Antibody Fv variants against a 4-fold beta flower domain-containing protein

The target is a 4-fold beta flower domain-containing protein: MELTFYDRNGQPYCYCQDDEHLYTFGGLPIAYIYEESIYSFPGRHLGWFVNGWIYDPNGRALLFTEHANGGPGRPGRGGRPGKAGRGGRPGKGGRAGRPGRPGLTASWSNLTAAEFFNHP

The starting Fv, with heavy and light chains each numbered sequentially: VH: QVQLVQSGAEVKKPGSSVKVSCKASGGSIDRSLISWVRQAPGQGLEYLGEVVPIVGFINYNKKFKGRVTITADKSTSTAYMELSSLRSEDTAVYYCARLELGIYPSYDQSYYWGQGTMVTVSS VL: DVVMTQSPLSLPVTLGQPASISCRSSQSLLQSDGNNLLNWFQQRPGQSPRRLIYKASNRASGVPDRFSGSGSGTDFTLKISRVEAEDVGVYYCMQYKYLPPTFGQGTKLEIK

Folding the sequences together gives this model.
């Protein structure tokens, strides 16, 4: 099932086609999902994927899907762009230990999606 | 337009290593998929691996895993491919290729190849 | 690895005539978004490869409109509507849905 992730302005930021790997619509591989967690490809724990939301380390909402439940009030979703080309699936490094999950809030994250995924 | 300029031809003995460089002129490699592909004389194309420098991960063709090391130096806009334990069948032209990536879609992603680097492995 | 099989491997063509190159994949290249993850490359004598077609049917920038790609799933075709002298070279298909990306054997196009 394909998921599209939208920011606080309702703009599509990234997608997931295989329940695991996140790509920007420009083709940049940015993270993967494991259980309820979001990891960088080197294995650093970035945040959480719960109830159709990506949350930052402080439990504030970053991105939502059309299936999102809870979280802050959501804007209208912008139209999805076509996906840019990219190579094969990224390899994964060893995962860091998963931290304790924070209380999830109805507040938007102070991070941009770019800051959360640690790329400009 | 960004050009990829590769290091010069090399002649190597079996058992040694070679390191080929691929420098982007007129731009950055940060938001790029840099692939390495080789072509033995009179033969087709074979993928070795790839790097996306800005996110810091690398894929290898498992046929070459253990012998291929791919790195990138963002400060010099240069990617490197090192092939170790060279054999005569590693004689080939080694290419780097760049696919432009981004946060937002591009209908017309830039994709092009370096000029190639001939590596000859002989006794 | 996904096997890519090209046909024919040698293609002599009269100038101005059409040419057609087939590529078959051992696995479907179709993504859930409807895109087929297949490239076509041209390699002129003594030159680096150049991308002609991406996503099976999209012409890359600067590629003449006499080149077209078609097909879906496992069967793909590159067509040149009217062959010109500059089209001499070897043509490769490449799948990039699966790791490792793999190439067809190449089709050498020559002018009769």
């Amino acid at each position: 099932m394909e998921l599209t992730f939208y920011d606080r302005n309702g703009q599509p930021y990234c997608y997931c086609q295989d329940d695991e790997h996140l790509y920007t619509f420009g083709g940049l591989p940015i993270a993967y999902i494991y259980e309820e967690s979001i990891y960088s490809f080197p294995g650093r724990h970035l945040g959480w994927f719960v109830n159709g939301w990506i949350y930052d380390p402080n439990g504030r909402a970053l991105l939502f899907t059309e299936h999102a439940n809870g979280g802050p009030g959501r804007p209208g979703r912008g139209g999805r762009p076509g996906k840019a080309g990219r190579g094969g699936r990224p390899g994964k490094g060893g995962r860091a230990g998963r931290p304790g999950r924070p209380g999830l809030t109805a507040s938007w994250s102070n991070l941009t999606a770019a800051e959360f995924f640690n790329h400009p | 337009q960004v050009q990829l300029v590769q290091s010069g031809a090399e002649v190597k003995k079996p058992g040694s290593s070679v390191k080929v460089s691929c420098k982007a002129s007129g731009g950055s490699i940060d938001r790029s998929l840099i692939s390495w592909v080789r072509q033995a004389p009179g033969q087709g194309l074979e993928y070795l691996g790839e790097v996306v420098p800005i996110v810091g991960f690398i894929n290898y063709n498992k046929k070459f895993k253990g012998r291929v090391t791919i790195t990138a130096d963002k400060s010099t806009s240069t990617a490197y491919m090192e092939l170790s334990s060279l054999r005569s069948e590693d004689t080939a032209v080694y290419y780097c290729a760049r696919l432009e990536l981004g946060i937002y879609p591009s209908y017309d992603q830039s994709y092009y190849w370096g000029q190639g680097t001939m590596v000859t492995v002989s006794s | 690895d996904v096997v890519m099989t090209q046909s024919p491997l040698s293609l002599p063509v009269t100038l101005g005539q059409p040419a057609s190159i087939s590529c078959r994949s051992s696995q479907s290249l179709l993504q859930s978004d409807g895109n087929n993850l297949l490239n076509w490359f041209q390699q002129r004598p003594g030159q680096s490869p150049r991308r002609l077609i991406y996503k099976a049917s999209n012409r890359a920038s600067g590629v003449p409109d006499r080149f077209s790609g078609s097909g879906s799933g496992t069967d793909f075709t590159l067509k040149i509507s009217r062959v010109e002298a500059e089209d001499v070279g070897v043509y490769y298909c490449m799948q990039y849905k699966y790791l490792p990306p793999t190439f067809g054997q190449g089709t050498k196009l020559e002018i009769k």

All structures and binding outcomes here are computed predictions, and none comes from an experiment.

1. Heavy Val55 goes to Thr and light Tyr96 to Asp, and predicted affinity rises. In CDR-H2, the valine only grazes target Pro29 and Pro42, whereas threonine settles against target Leu28, Pro29 and Phe41 and hydrogen-bonds to the Pro29 backbone. In CDR-L3, the aspartate turns a marginal contact with target Arg86 into a salt bridge. Either polar pairing could explain the gain, and this variant becomes the incumbent.

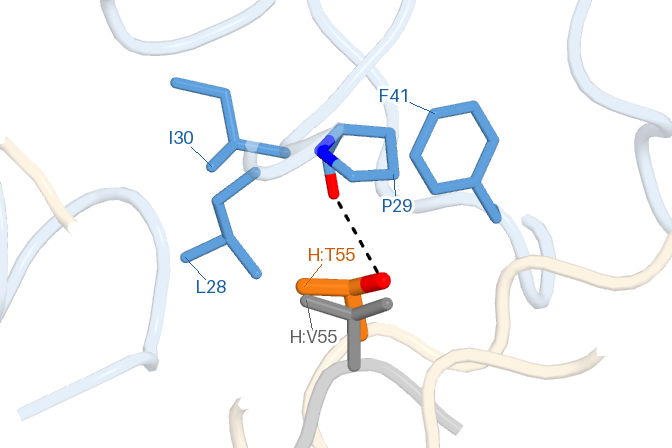
Heavy Val55 to Thr beside target Leu28, Pro29 and Phe41, with the old side chain gray, the new one orange and the target blue. In every panel, a dashed line is a polar contact in that particular model; only those that persist from model to model count as bonds in the text.

2. Swapping heavy Ile103 to Asp and light Asp33 to Tyr is predicted to impair binding severely. In the incumbent, this CDR-H3 isoleucine rests on target Tyr13 and His119, while the CDR-L1 aspartate lies against target Lys83 and hydrogen-bonds to its backbone. The variant cannot be placed reliably on the target, so there are no new contacts from which to apportion the damage. Neither swap is kept.

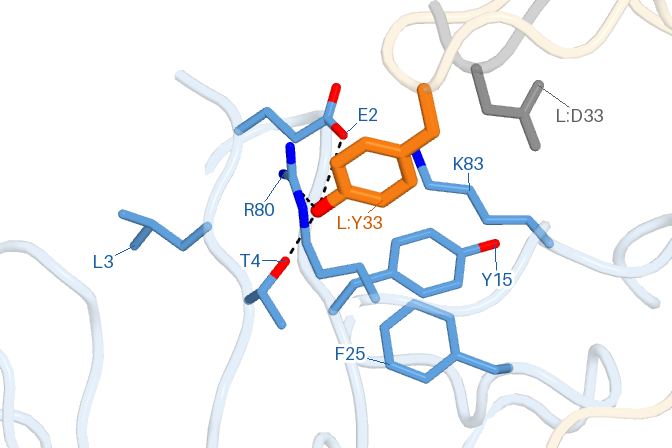
Light Asp33 to Tyr, with target Glu2, Phe25, Arg80 and Lys83.

3. With heavy Ile54 to Leu and heavy Gly102 to Ser, predicted affinity rises. Leucine, which branches farther from the backbone, sits against target His119, a residue the isoleucine merely brushes. The serine retains glycine's main-chain hydrogen bonds to target Thr24 and Gly26 and adds nothing evident. The His119 contact is the visible difference, though that does not establish it as the cause. Both swaps carry forward.

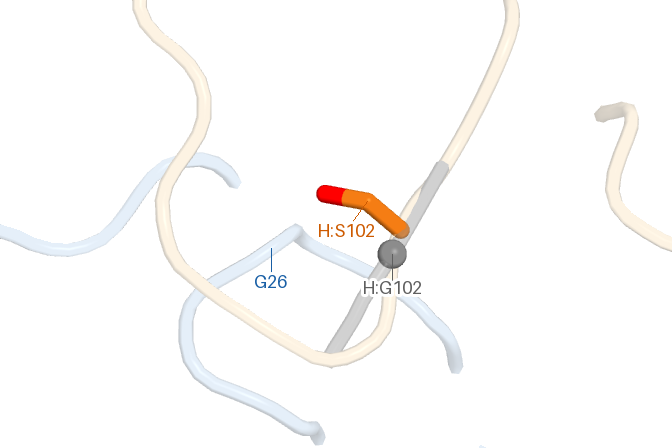
Heavy Gly102 to Ser beside target Gly26.

4. Heavy Thr55 to Val, paired with light Gln31 to Leu, is predicted to impair binding. Valine still touches target Phe41 but has no hydroxyl to offer the target Pro29 backbone. Light position 31 is peripheral with either side chain. Farther away, heavy Glu50 loses its salt bridge to target Arg86. The missing hydroxyl seems the likelier cause, although it is not tested alone, and the incumbent stays.

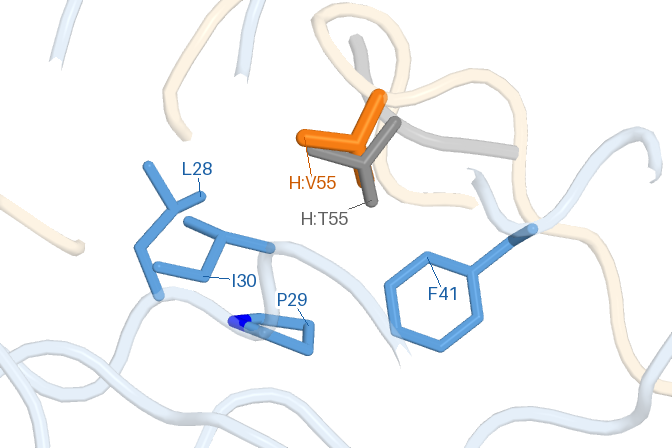
Heavy Thr55 to Val, with target Leu28, Pro29 and Phe41.

5. Heavy Gly56 to Asp and light Leu99 to Asp are together predicted to improve binding. The heavy aspartate reaches target Pro42, where glycine only skims target Phe41. Light position 99 shifts from target Arg89 to Pro90, and heavy Glu50, Phe57 and Asn59 close around that arginine. Added negative charge plausibly suits this basic target loop, and both swaps join the incumbent.

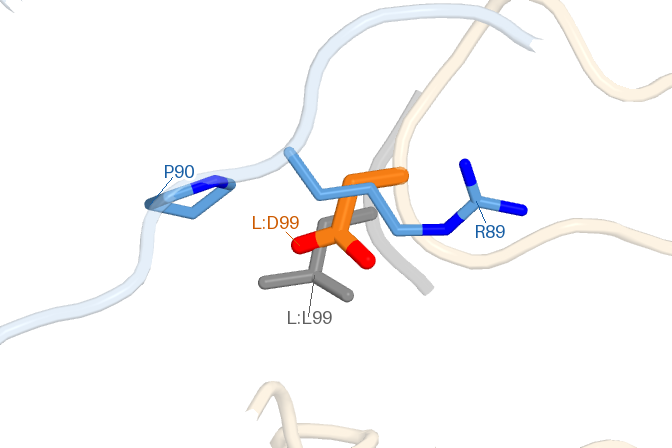
Light Leu99 to Asp beside target Arg89 and Pro90.

6. Changing heavy Leu54 to Lys and light Asn35 to Glu leaves predicted affinity about level. Lysine gives up target His119 and just grazes Asn118, while the glutamate loses asparagine's faint contact with target Lys83. Heavy Ile103 also lets go of target His119 and Gly26. The contacts do not explain why these losses cost so little. The incumbent is retained.

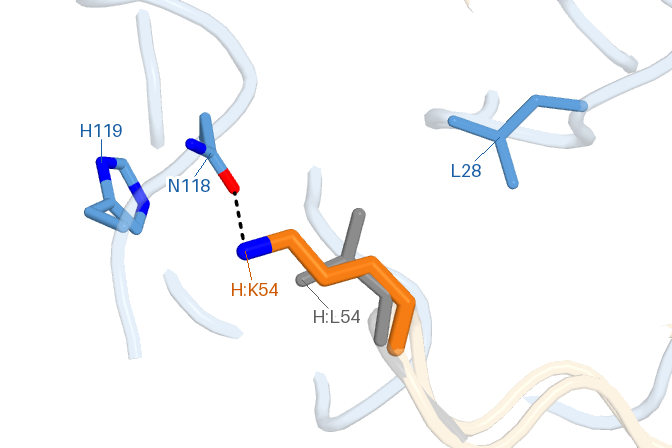
Heavy Leu54 to Lys, with target Leu28, Asn118 and His119.

7. When heavy Asn59 goes to Arg and light Asp99 to Glu, predicted affinity falls. The new arginine hydrogen-bonds to the target Gly87 backbone and touches Pro90, but brings positive charge close to target Arg86. Target Arg89 loses its packing with heavy positions 50, 57 and 59, along with its salt bridge to heavy Glu50. The longer light-chain acid slips off target Pro90. Repulsion and poorer fit may both contribute, and the pair is dropped.

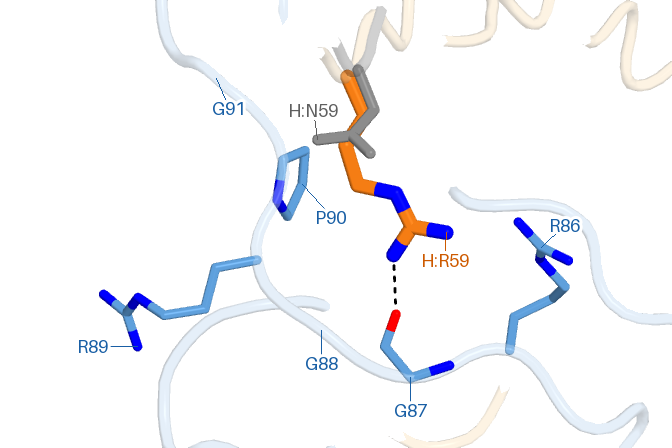
Heavy Asn59 to Arg alongside target Arg86 through Gly91.

8. Light Asp96 to Tyr with light Pro101 to Leu is predicted to impair binding. By now the aspartate lies against target Arg86, shares a main-chain hydrogen bond with Gly87 and forms a salt bridge with Arg89. Tyrosine trades all this for contact with target Gly85. The leucine, meanwhile, fails to replace proline's packing against target Arg89. Both swaps appear to loosen the hold on the basic loop, and neither is adopted.

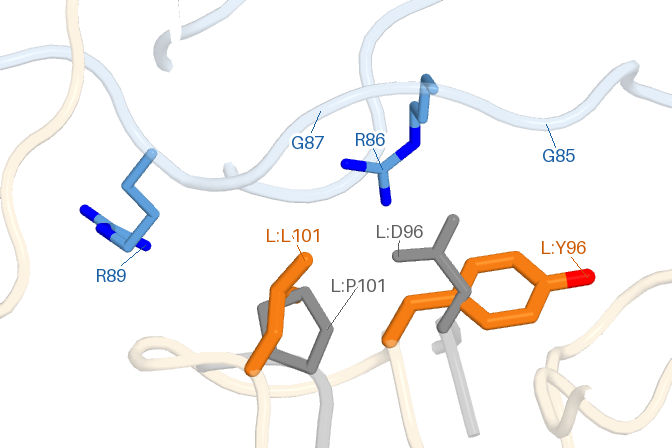
Light Asp96 to Tyr and light Pro101 to Leu, with target Gly85, Arg86, Gly87 and Arg89.

9. Heavy Leu33 goes to Trp and light Asp99 to Val, and predicted affinity falls. The CDR-H1 tryptophan spans target Pro29, Arg86 and Arg89, where leucine meets only Arg86, and light position 99 moves from target Pro90 to Arg89. New polar contacts appear nearby, but heavy Asn59 and light Leu37 come away from the target arginines, and light Asp96 loses its bond to target Gly87. Crowding or the lost charge may outweigh the additions. The incumbent stands.

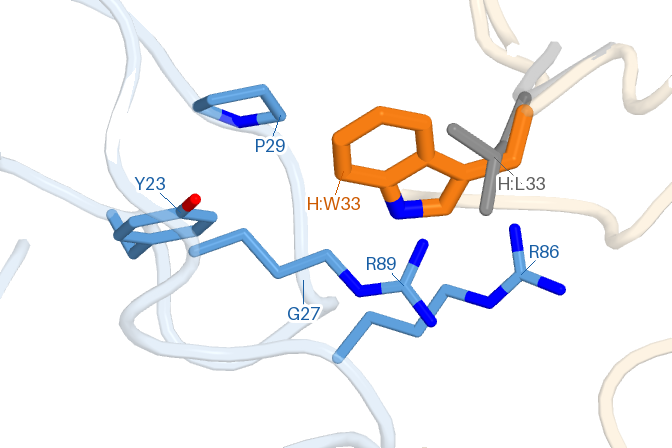
Heavy Leu33 to Trp, with target Pro29, Arg86 and Arg89.

10. Returning heavy Leu54 to Ile and heavy Ser102 to Gly leaves predicted affinity essentially unchanged. Isoleucine only skims target His119, and glycine keeps the main-chain bond to target Thr24 while losing that to Gly26. This undoes trial 3 without a matching penalty, so the pair's benefit may depend on the surrounding sequence. The incumbent keeps its leucine and serine.

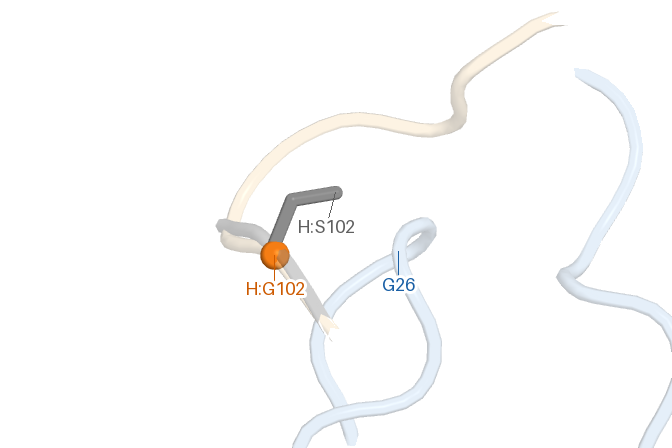
Heavy Ser102 to Gly beside target Gly26.

11. The combination of heavy Ile58 to Val and light Asp96 to Lys is predicted to impair binding. Heavy position 58 stays at the fringe of target Pro90 and Gly91. The lysine finds the target Arg86 backbone but forfeits the Arg89 salt bridge, and heavy Glu50 loses its own bridge to target Arg86. Charge reversal beside these arginines is the more probable cause. Both swaps are set aside.

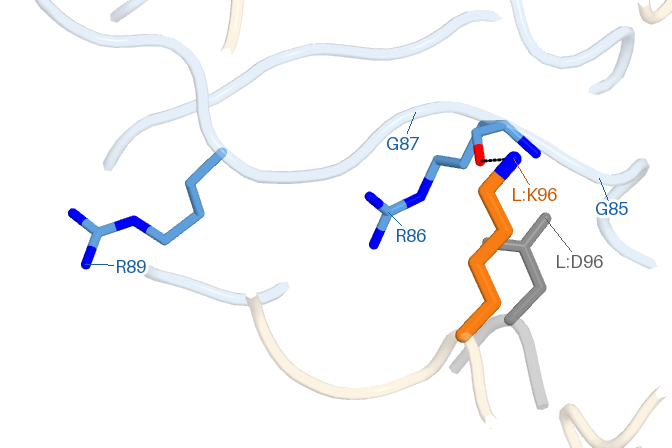
Light Asp96 to Lys, with target Gly85, Arg86, Gly87 and Arg89.

12. With heavy Thr55 to Pro and heavy Ser102 to Arg, predicted affinity falls sharply. Proline contacts target Pro29 and Phe41 but cannot donate threonine's hydrogen bond. Arginine preserves the main-chain bonds to target Thr24 and Gly26. However, heavy Leu54 and Ile103 leave target His119, and heavy Arg31 loses its bond to target Pro120. A constrained backbone or a bulky new charge could be displacing the heavy loops. The incumbent remains.

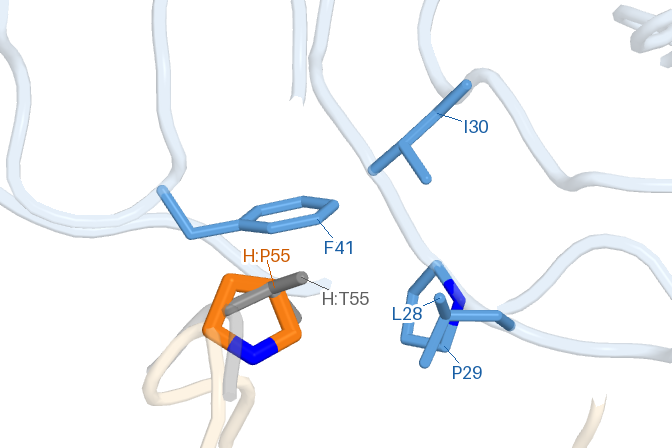
Heavy Thr55 to Pro, with target Leu28, Pro29 and Phe41.

13. Heavy Leu101 to Phe plus light Asp99 to Ile is predicted to impair binding greatly. The CDR-H3 phenylalanine keeps leucine's contacts with target Gly27 and Leu28 and adds Pro29, yet heavy Arg31 and Leu54 lose target Pro120 and His119, respectively. The isoleucine leaves target Pro90 and scarcely reaches Arg89. The ring may be too large for this site, though the lost acid could matter too. Neither swap is carried forward.

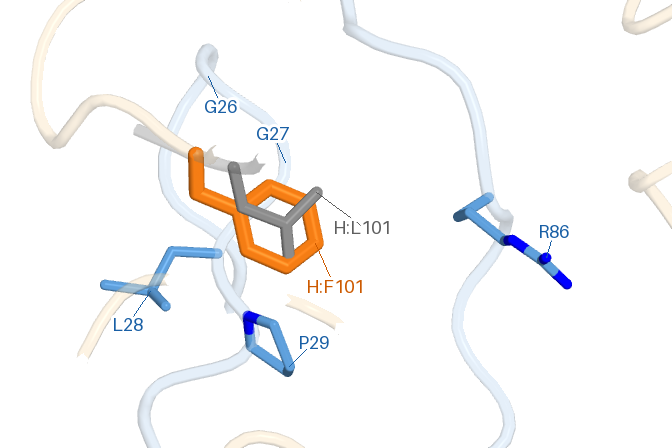
Heavy Leu101 to Phe, with target Gly27, Leu28 and Pro29.

14. Swapping heavy Asp56 to Gly and heavy Ile103 to Asp barely moves predicted affinity. Glycine only brushes target Phe41 and Pro42. The new aspartate stays against target Tyr13 and hydrogen-bonds to Asn118, perhaps offsetting lost contacts with target His119, Thr24 and Gly26. Its tolerance here points toward light Asp33 to Tyr as the problem in trial 2, although the backgrounds differ. The incumbent is unchanged.

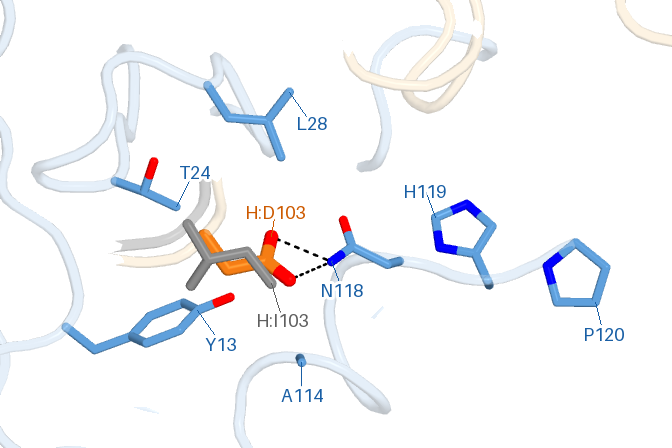
Heavy Ile103 to Asp, with target Tyr13, Thr24, Asn118 and His119.

The best design overall comes from trial 5, with a confidently modelled interface and predicted affinity far above the start. It carries heavy Leu54, Thr55, Asp56 and Ser102, and light Asp96 and Asp99.

Its sequence is: VH: QVQLVQSGAEVKKPGSSVKVSCKASGGSIDRSLISWVRQAPGQGLEYLGEVVPLTDFINYNKKFKGRVTITADKSTSTAYMELSSLRSEDTAVYYCARLELSIYPSYDQSYYWGQGTMVTVSS VL: DVVMTQSPLSLPVTLGQPASISCRSSQSLLQSDGNNLLNWFQQRPGQSPRRLIYKASNRASGVPDRFSGSGSGTDFTLKISRVEAEDVGVYYCMQDKYDPPTFGQGTKLEIK

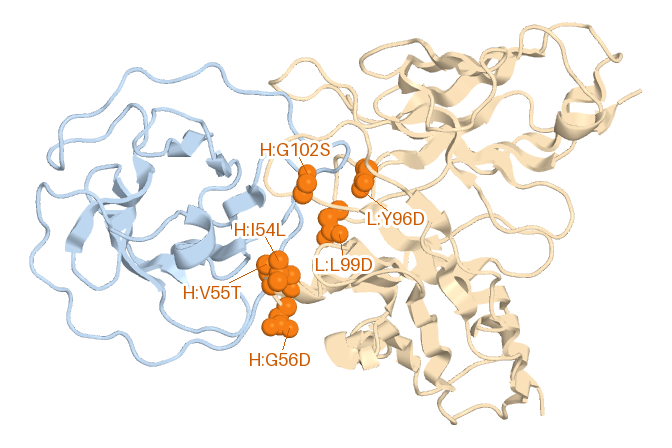
The final complex, with the target pale blue, the binder pale orange and side chains that differ from the start as orange spheres.

The predictions favor an acidic surface facing the target's basic loop from Lys83 to Gly91. Heavy Glu50 and light Asp96 engage target Arg86 and Arg89, light Asp33 meets target Lys83, and light Asp99 rests on target Pro90. Designs with Leu, Val, Ile or even Glu at light position 99 rank below the final one, so a short acid looks preferable there.

Along target Thr24 to Pro29, the models favor hydrogen bonds and moderately sized side chains: a hydroxyl at heavy position 55, leucine at heavy 101, and main-chain pairing through heavy 102 and 103. The aromatic ring of heavy Phe57, never varied, spans both target segments. Heavy positions 54, 56 and 103 appear more forgiving.

The predictions argue against positive charge at light 96 or heavy 59, tyrosine at light 33 or 96, larger aromatics at heavy 33 or 101, and heavy Pro55 combined with Arg102. Because every swap comes with a partner, these preferences at individual positions remain inferences.